User: How does an antibody grip a mostly helical site where arginines and acidic residues crowd around a few hydrophobic side chains? The target is a phage gp6-like head-tail connector protein.

Target sequence: MAYTEETVLGIVKARLNRLAFDTSLDDYLGKRIEAADAELARIGIKLIAGNVDDEVLLADYVVWRYQNRDKNTGMPEWLRRARRERWLKERVQNDT

Starting Fv: VH: QVQLVQSGAEVKKPGASVKVSCKASGYTSTPGSMHWVRQAPGQGLEWMGEIFLKKGKINYNEKFNTRVTMTRDTSTSTVYMELSSLRSEDTAVYYCVLIEYDSYLKQYAYWGQGTTVTVSS VL: DIQLTQSPSFLSASVGDRVTITCSASTSSDNLEWYQQKPGKAPKLLIYTYNKLQSGVPSRFSGSGSGTEFTLTISSLQPEDFATYYCHQLIPTYSTFGQGTKLEIK

Backbone model:
């Protein structure tokens, strides 16, 4: 497991203004988290469990996907930049 | 400024091996990897693999089914690509390519001059 | 596996035309590059990180991307832009080139 799902879910729910005890979307958001992690893995980003920056990136990705689920809206530039910076960190780690 | 100088042209018979060298000079201290890319006459660019310069991790294109071996000599800043069991379809220009990133995430790509390998009976 | 399909494979255009070349990828990785290659020479990097212009490259070249579709645009074609263009996508363990687009001046 490349991330702590419970932690990421908590961040996603906070971003969506959902209270922690409101579990009505937990199953669905959990699947979105899995899908987002798989997408990042396909481009070569292996998130590190317990790494705050990685868990925030994953949560931001999920929030973007959720808020745009009924729209044809591209990824915000700030999120593209965060993903690109994380990808470059992966490259540096391959040479360490 | 970074310069990559490759070894000279080679003519080989089918079944032989070829080892192409790529010497880097003027390089910076930034992390990077050396890629090998070939181009058969009239054809497109084909990625063969990469070797990371500091730790020597290697990624191969599986198309070559272990016929490719990449090595490095850190004391001379030289990398090598060896292609074994040569076939006529291996006739191509072979390029080394250094890809680096600076602290501002700007990317640099430096290409060697190319090494022509001709495989003929 | 990463797969890149360029379109078109061949393009004929006049000086001053706006030219667009597309690259369809199997992943949405932002680490997509555009190279220009002239006969007998090594490729030259034009665009890195899908939309960043390399130093020394004329501003008539630009890159864009949405999802897995990436484009190279030349806003006003010049005679020196006759070349073959390649997209290249890199992930940490693998990379691949598109099949190329040959651009000829009418």
């Amino acid at each position: 497991m490349a991330y702590t799902e419970e932690t990421v879910l908590g961040i996603v729910k906070a971003r969506l203004n959902r209270l922690a005890f409101d579990t009505s979307l937990d199953d669905y958001l959990g699947k979105r988290i899995e899908a987002a992690d798989a997408e990042l893995a396909r481009i070569g980003i292996k998130l590190i469990a317990g790494n705050v920056d990685d868990e925030v990136l994953l949560a931001d990705y999920v929030v973007w996907r959720y808020q745009n689920r009924d729209k044809n809206t591209g990824m915000p530039e700030w999120l593209r930049r965060a993903r690109r910076e994380r990808w470059l960190k992966e490259r540096v780690q391959n040479d360490t | 400024q970074v310069q990559l100088v490759q070894s000279g042209a080679e003519v080989k018979k089918p079944g032989a091996s070829v080892k192409v060298s790529c010497k880097a000079s003027g390089y910076t201290s930034t992390p990077g990897s050396m890629h090998w890319v070939r181009q058969a006459p009239g054809q497109g660019l084909e990625w063969m693999g990469e070797i990371f310069l500091k730790k020597g991790k290697i990624n191969y294109n599986e198309k070559f089914n272990t016929r490719v071996t990449m090595t490095r000599d850190t004391s001379t800043s030289t990398v090598y690509m060896e292609l074994s069991s040569l076939r006529s379809e291996d006739t191509a220009v072979y390029y080394c390519v250094l890809i680096e990133y600076d602290s501002y995430l700007k990317q640099y790509a430096y290409w060697g001059q190319g090494t022509t390998v001709t495989v003929s009976s | 596996d990463i797969q890149l399909t360029q379109s078109p494979s061949f393009l004929s255009a006049s000086v001053g035309d706006r030219v667009t070349i597309t690259c369809s990828a199997s992943t949405s990785s932002d680490n997509l590059e555009w190279y220009q290659q002239k006969p007998g020479k090594a490729p030259k990097l034009l665009i890195y990180t899908y939309n960043k212009l390399q130093s020394g490259v004329p501003s008539r070249f630009s890159g864009s991307g949405s999802g897995t579709e990436f484009t190279l645009t030349i806003s006003s074609l010049q005679p020196e832009d006759f070349a073959t263009y390649y997209c290249h996508q890199l992930i940490p363990t693998y990379s691949t080139f598109g099949q190329g687009t040959k651009l000829e001046i009418k």

Reply: It has to pair charges while covering nonpolar surface. All structures and effects here are predictions, with no measurements behind them. Numbering is sequential along each chain; binder residues are marked VH or VL, and unmarked ones are the target's.

User: VH Ser33 in CDR-H1 hydrogen-bonds to Arg91, and VL Tyr50 in CDR-L2 rests against Arg80. Does VH S33E + VL Y50W compromise recognition?

Reply: No, predicted recognition is about the same, so the start remains the running best. VH Glu33 forms a salt bridge with Arg91 and VL Trp50 still covers Arg80, but VL Asp30 loses its bridge to Arg80, perhaps cancelling the gain.

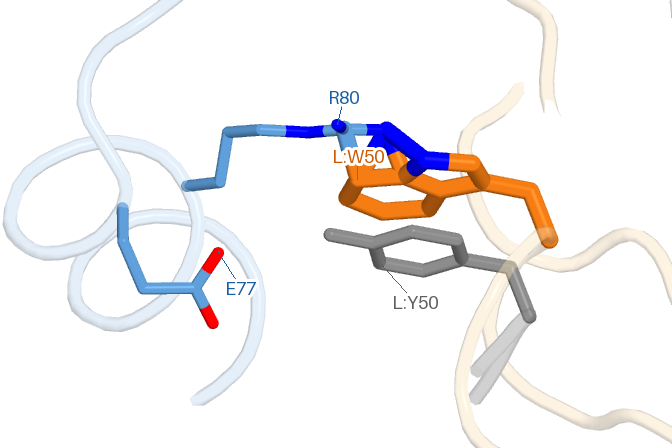
VL Y50W beside Glu77 and Arg80, with the old side chain gray, the new orange and target residues blue. Only one of the repeated predictions is pictured each time, with dashes for its possible hydrogen bonds; only those that persist from model to model count as bonds in the text.

User: VH Phe52 in CDR-H2 lies against Arg91, Asn94 and Asp95, while VL Asp30 in CDR-L1 pairs with Arg80 and Arg83. Would you keep VH F52L + VL D30E or drop it?

Reply: Drop it; predicted binding suffers. The complex cannot be modelled reliably, so contacts offer no explanation.

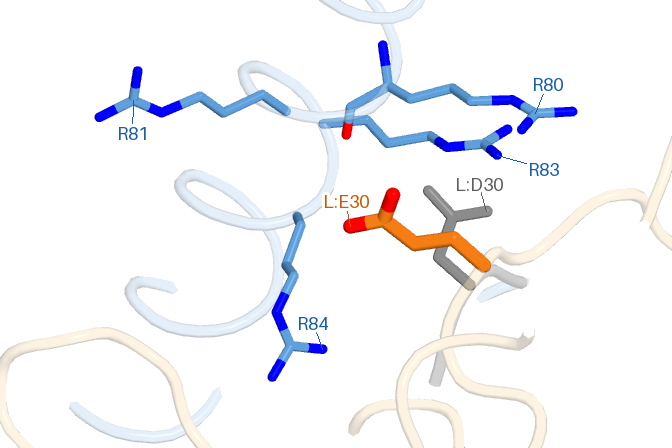
VL D30E with Arg80, Arg81, Arg83 and Arg84.

User: VH Asp102 in CDR-H3 has no stable contact, and VL Pro92 in CDR-L3 touches Gly44, Trp87 and Glu90. Is VH D102N + VL P92I predicted to strengthen or weaken binding?

Reply: Predicted to strengthen it, and both edits carry forward. VH Asn102 stays unengaged, while VL Ile92 keeps those contacts and adds a backbone hydrogen bond to Arg91. Replacing proline may let the loop settle, though neither edit is tested alone.

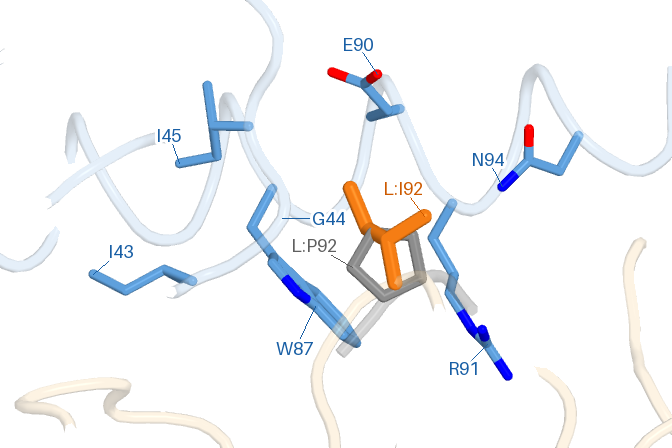
VL P92I among Gly44, Trp87, Glu90 and Arg91.

User: VH Glu50 forms a salt bridge with Arg91, and VH Tyr101 spans Trp87, Leu88 and Arg91. Would VH E50Q + VH Y101L be a step backward?

Reply: No, in the predictions it is more like standing still, and the running best stays. The bridge disappears and VH Leu101 reaches only Arg91. The contacts don't explain why this costs so little.

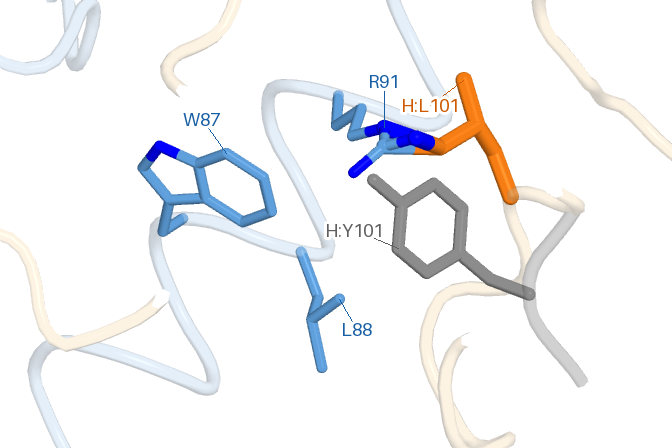
VH Y101L near Trp87, Leu88 and Arg91.

User: VH Gly32 makes a backbone hydrogen bond to Asp95, and VH Phe52 covers Arg91, Asn94 and Asp95. What does VH G32S + VH F52Y do to the strength of the complex?

Reply: It greatly strengthens the modelled complex, giving a new running best. VH Ser32 keeps the backbone bond. VH Tyr52 preserves the ring's packing and adds hydrogen bonds to Arg91 and Asn94. Its hydroxyl plausibly suits these polar neighbours, although the serine may contribute.

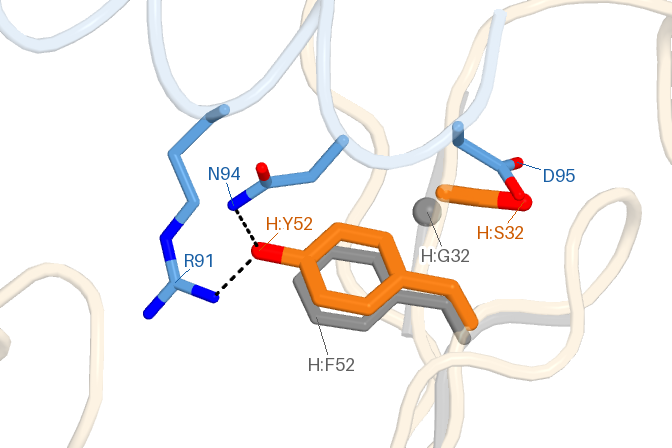
VH G32S + VH F52Y with Arg91, Asn94 and Asp95.

User: In CDR-L1, VL Ser29 touches Ile43 and VL Asn31 touches Trp87. How would VL S29N + VL N31M change engagement?

Reply: It strengthens predicted engagement, and both edits stay. Those contacts persist, and VL Met31 also reaches Arg84. Flexible, nonpolar methionine may fit between the arginine's stem and the tryptophan ring, but the gain belongs to the pair.

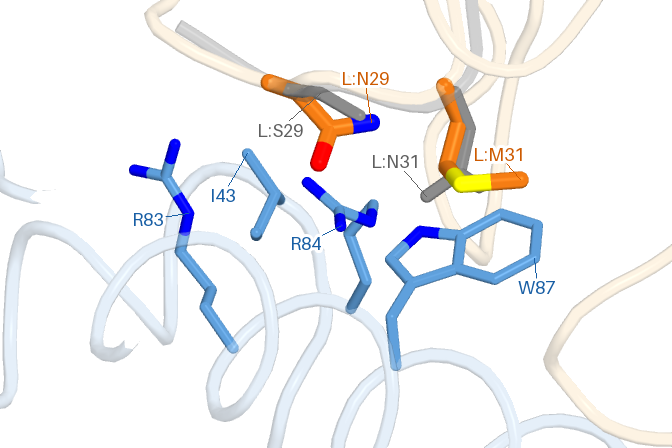
VL S29N + VL N31M with Ile43, Arg83, Arg84 and Trp87.

User: VH Leu105 now lacks a stable contact, while VL Asp30 bridges Arg80, Arg83 and Arg84. Does VH L105I + VL D30I compromise recognition?

Reply: Yes, predicted recognition is severely compromised, so the pair is discarded. VH Ile105 only grazes Arg81, and VL Ile30 only grazes Arg83. Depriving clustered arginines of their negative partner is the likely cost.

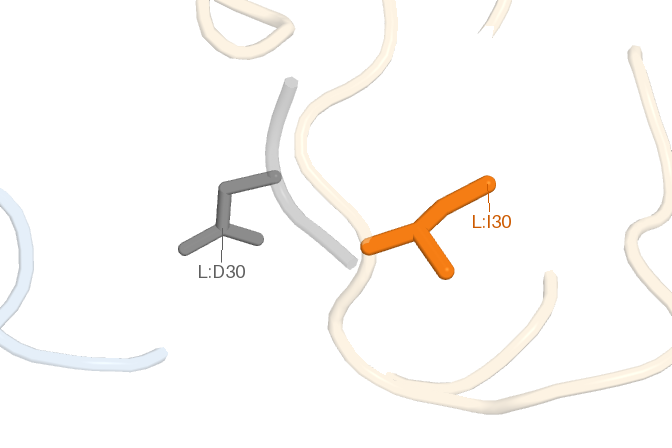
VL D30I, with the old binder laid onto the new pose and no target residue close enough to draw.

User: VH Tyr52 hydrogen-bonds to Arg91 and Asn94, and VH Lys57 to Asn94. Would you keep VH Y52F + VH K57H or drop it?

Reply: Drop it; computed binding suffers. Both positions keep their packing but lose those hydrogen bonds, suggesting that this patch rewards polar partners as well as shape.

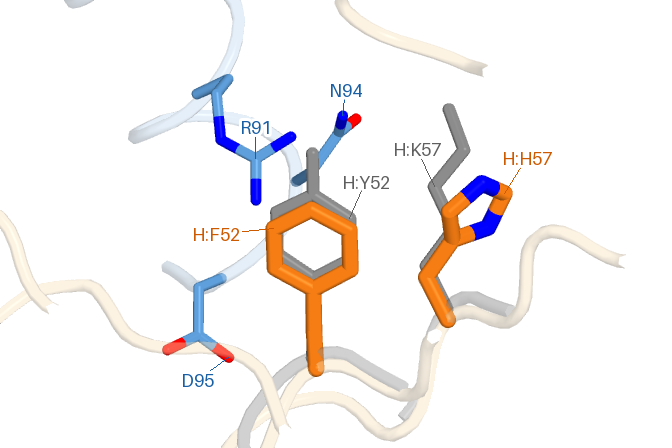
VH Y52F + VH K57H with Arg91, Asn94 and Asp95.

User: VH Tyr52 therefore retains its hydrogen bonds, and VL Asp30 its arginine partners. Is VH Y52H + VL D30Y predicted to strengthen or weaken binding?

Reply: Predicted to weaken it sharply, so neither edit stays. No trustworthy structure emerges, leaving the lost negative charge as only a possible cause.

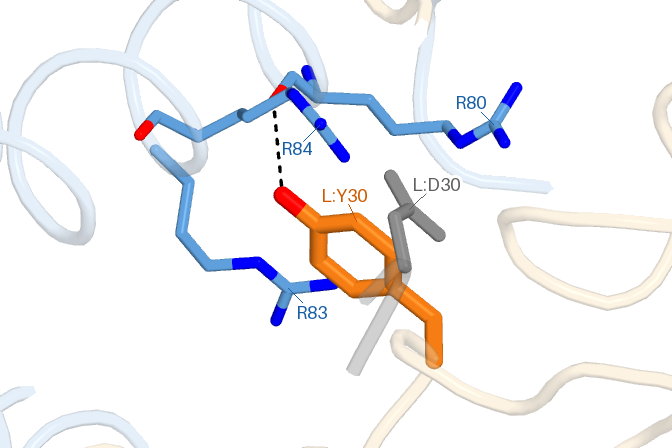
VL D30Y with Arg80, Arg83 and Arg84.

User: VH Lys54 contacts Asp95 through packing and a backbone hydrogen bond, and VH Tyr104 lies against Glu85 and Leu88. Would VH K54R + VH Y104S be a step backward?

Reply: No, expected binding stands about still, and the running best is unchanged. VH Arg54 holds Asp95 the same way, while VH Ser104 loses contact, so that ring appears dispensable.

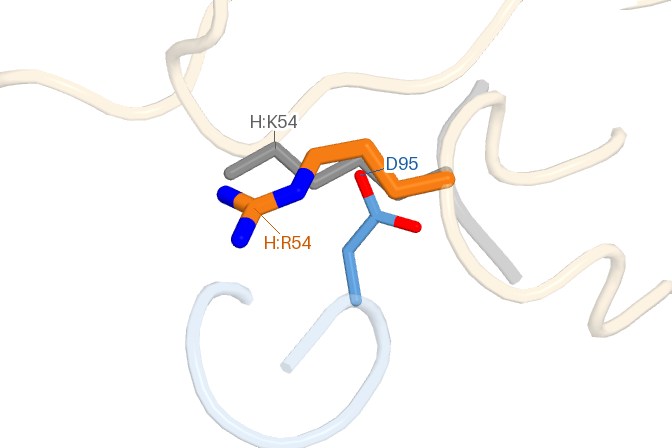
VH K54R beside Asp95.

User: VH Ser33 hydrogen-bonds to Arg91, and VL Thr49 in CDR-L2 leans on Arg84. What does VH S33H + VL T49S do to the strength of the complex?

Reply: It greatly weakens the modelled complex and is set aside. VH His33 meets Arg91 without the hydrogen bond, and VL Ser49 scarcely reaches Arg84. VH Tyr52 also loses its hold on Arg91, possibly crowded by the bulkier histidine.

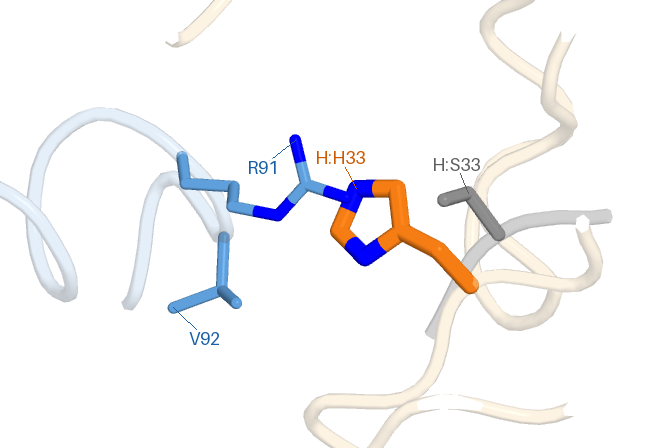
VH S33H near Arg91 and Val92.

User: With VH Lys54 on Asp95 and VH Tyr104 on Glu85 and Leu88, how would VH K54Q + VH Y104H change engagement?

Reply: It leaves predicted engagement essentially unchanged and is not adopted. VH His104 makes no lasting contact. VH Gln54 keeps the packing and backbone bond, which presumably need no positive charge.

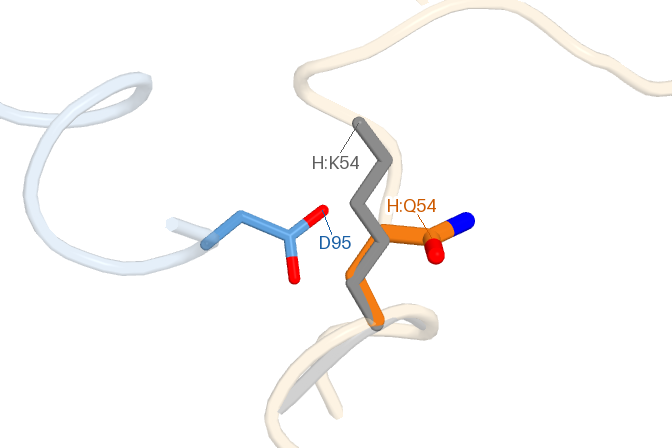
VH K54Q beside Asp95.

User: VH Tyr52 bonds to Arg91 and Asn94, and VL Met31 sits against Arg84 and Trp87. Does VH Y52H + VL M31W compromise recognition?

Reply: Yes, computed recognition falls steeply, and the running best stands. VL Trp31 keeps both neighbours, but VH His52 loses the hydrogen bonds, and nearby VH Lys54 and VH Lys57 lose theirs. The shorter ring may unsettle CDR-H2, though the tryptophan's bulk could also matter.

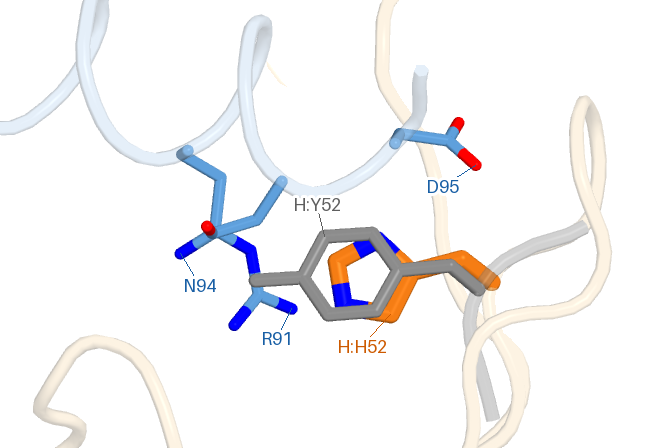
VH Y52H with Arg91, Asn94 and Asp95.

User: VH Lys54 holds Asp95, and VL Ile91 in CDR-L3 touches Ile43. Would you keep VH K54R + VL I91F or drop it?

Reply: Keep it; predicted binding improves. VH Arg54 preserves its contacts. VL Phe91 stays on Ile43 and gains a backbone hydrogen bond to Arg91, while VL Leu90 gains one to Trp87. Since VH K54R appears in an earlier neutral step, better seating of CDR-L3 is the likelier explanation, though unproven.

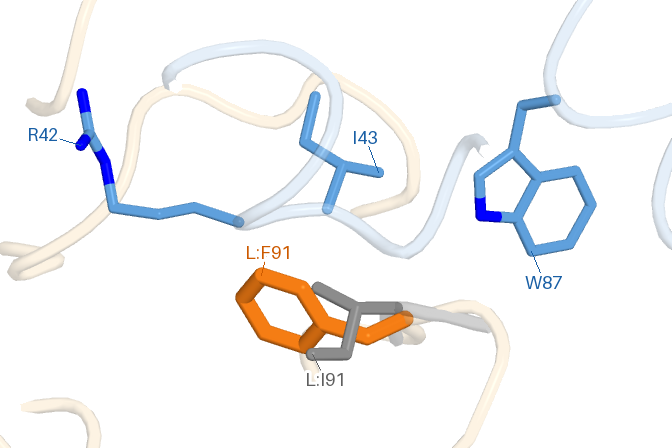
VL I91F near Arg42, Ile43 and Trp87.

User: VH Asn102 just brushes Leu88, and VL Met31 spans Arg84 and Trp87. Is VH N102R + VL M31T predicted to strengthen or weaken binding?

Reply: Predicted to weaken it, so both edits are dropped. VH Arg102 remains marginal, and VL Thr31 touches Trp87 but misses Arg84. Shorter reach may be responsible, as may added positive charge near an arginine-rich surface.

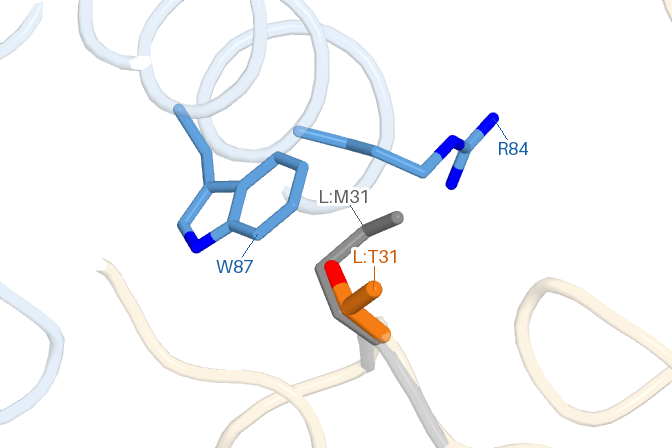
VL M31T with Arg84 and Trp87.

User: Which design is best overall?

Reply: The one carrying VH G32S + F52Y + K54R + D102N and VL S29N + N31M + I91F + P92I, which is predicted to bind far better than the start.

Its sequence: VH: QVQLVQSGAEVKKPGASVKVSCKASGYTSTPSSMHWVRQAPGQGLEWMGEIYLRKGKINYNEKFNTRVTMTRDTSTSTVYMELSSLRSEDTAVYYCVLIEYNSYLKQYAYWGQGTTVTVSS VL: DIQLTQSPSFLSASVGDRVTITCSASTSNDMLEWYQQKPGKAPKLLIYTYNKLQSGVPSRFSGSGSGTEFTLTISSLQPEDFATYYCHQLFITYSTFGQGTKLEIK

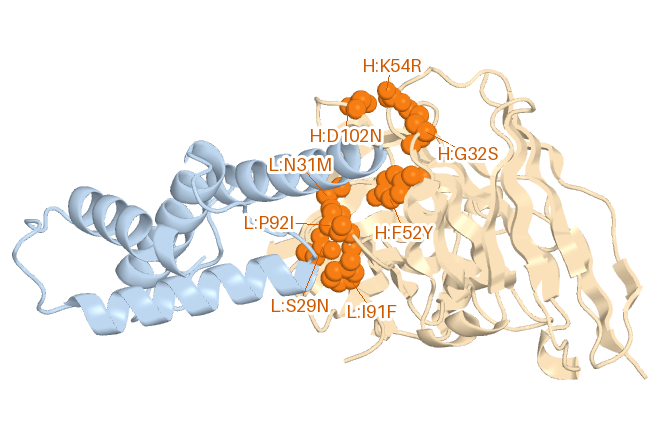
The whole final complex, target pale blue and binder pale orange, with side chains that differ from the start as orange spheres.

User: What does this target want from a binder?

Reply: The predictions favor aspartate at VL 30 facing Arg80, Arg83 and Arg84, and tyrosine at VH 52, combining packing with hydrogen bonds to Arg91 and Asn94. They also favor hydrophobic side chains around Ile43 and Trp87: VL Met31, VL Phe91 and VL Ile92. VH 54 and VH 104 appear tolerant.

Paired edits leave individual blame uncertain, but the predictions argue against replacing VL Asp30, even with glutamate, putting histidine at VH 33 or VH 52, or shortening VL Met31.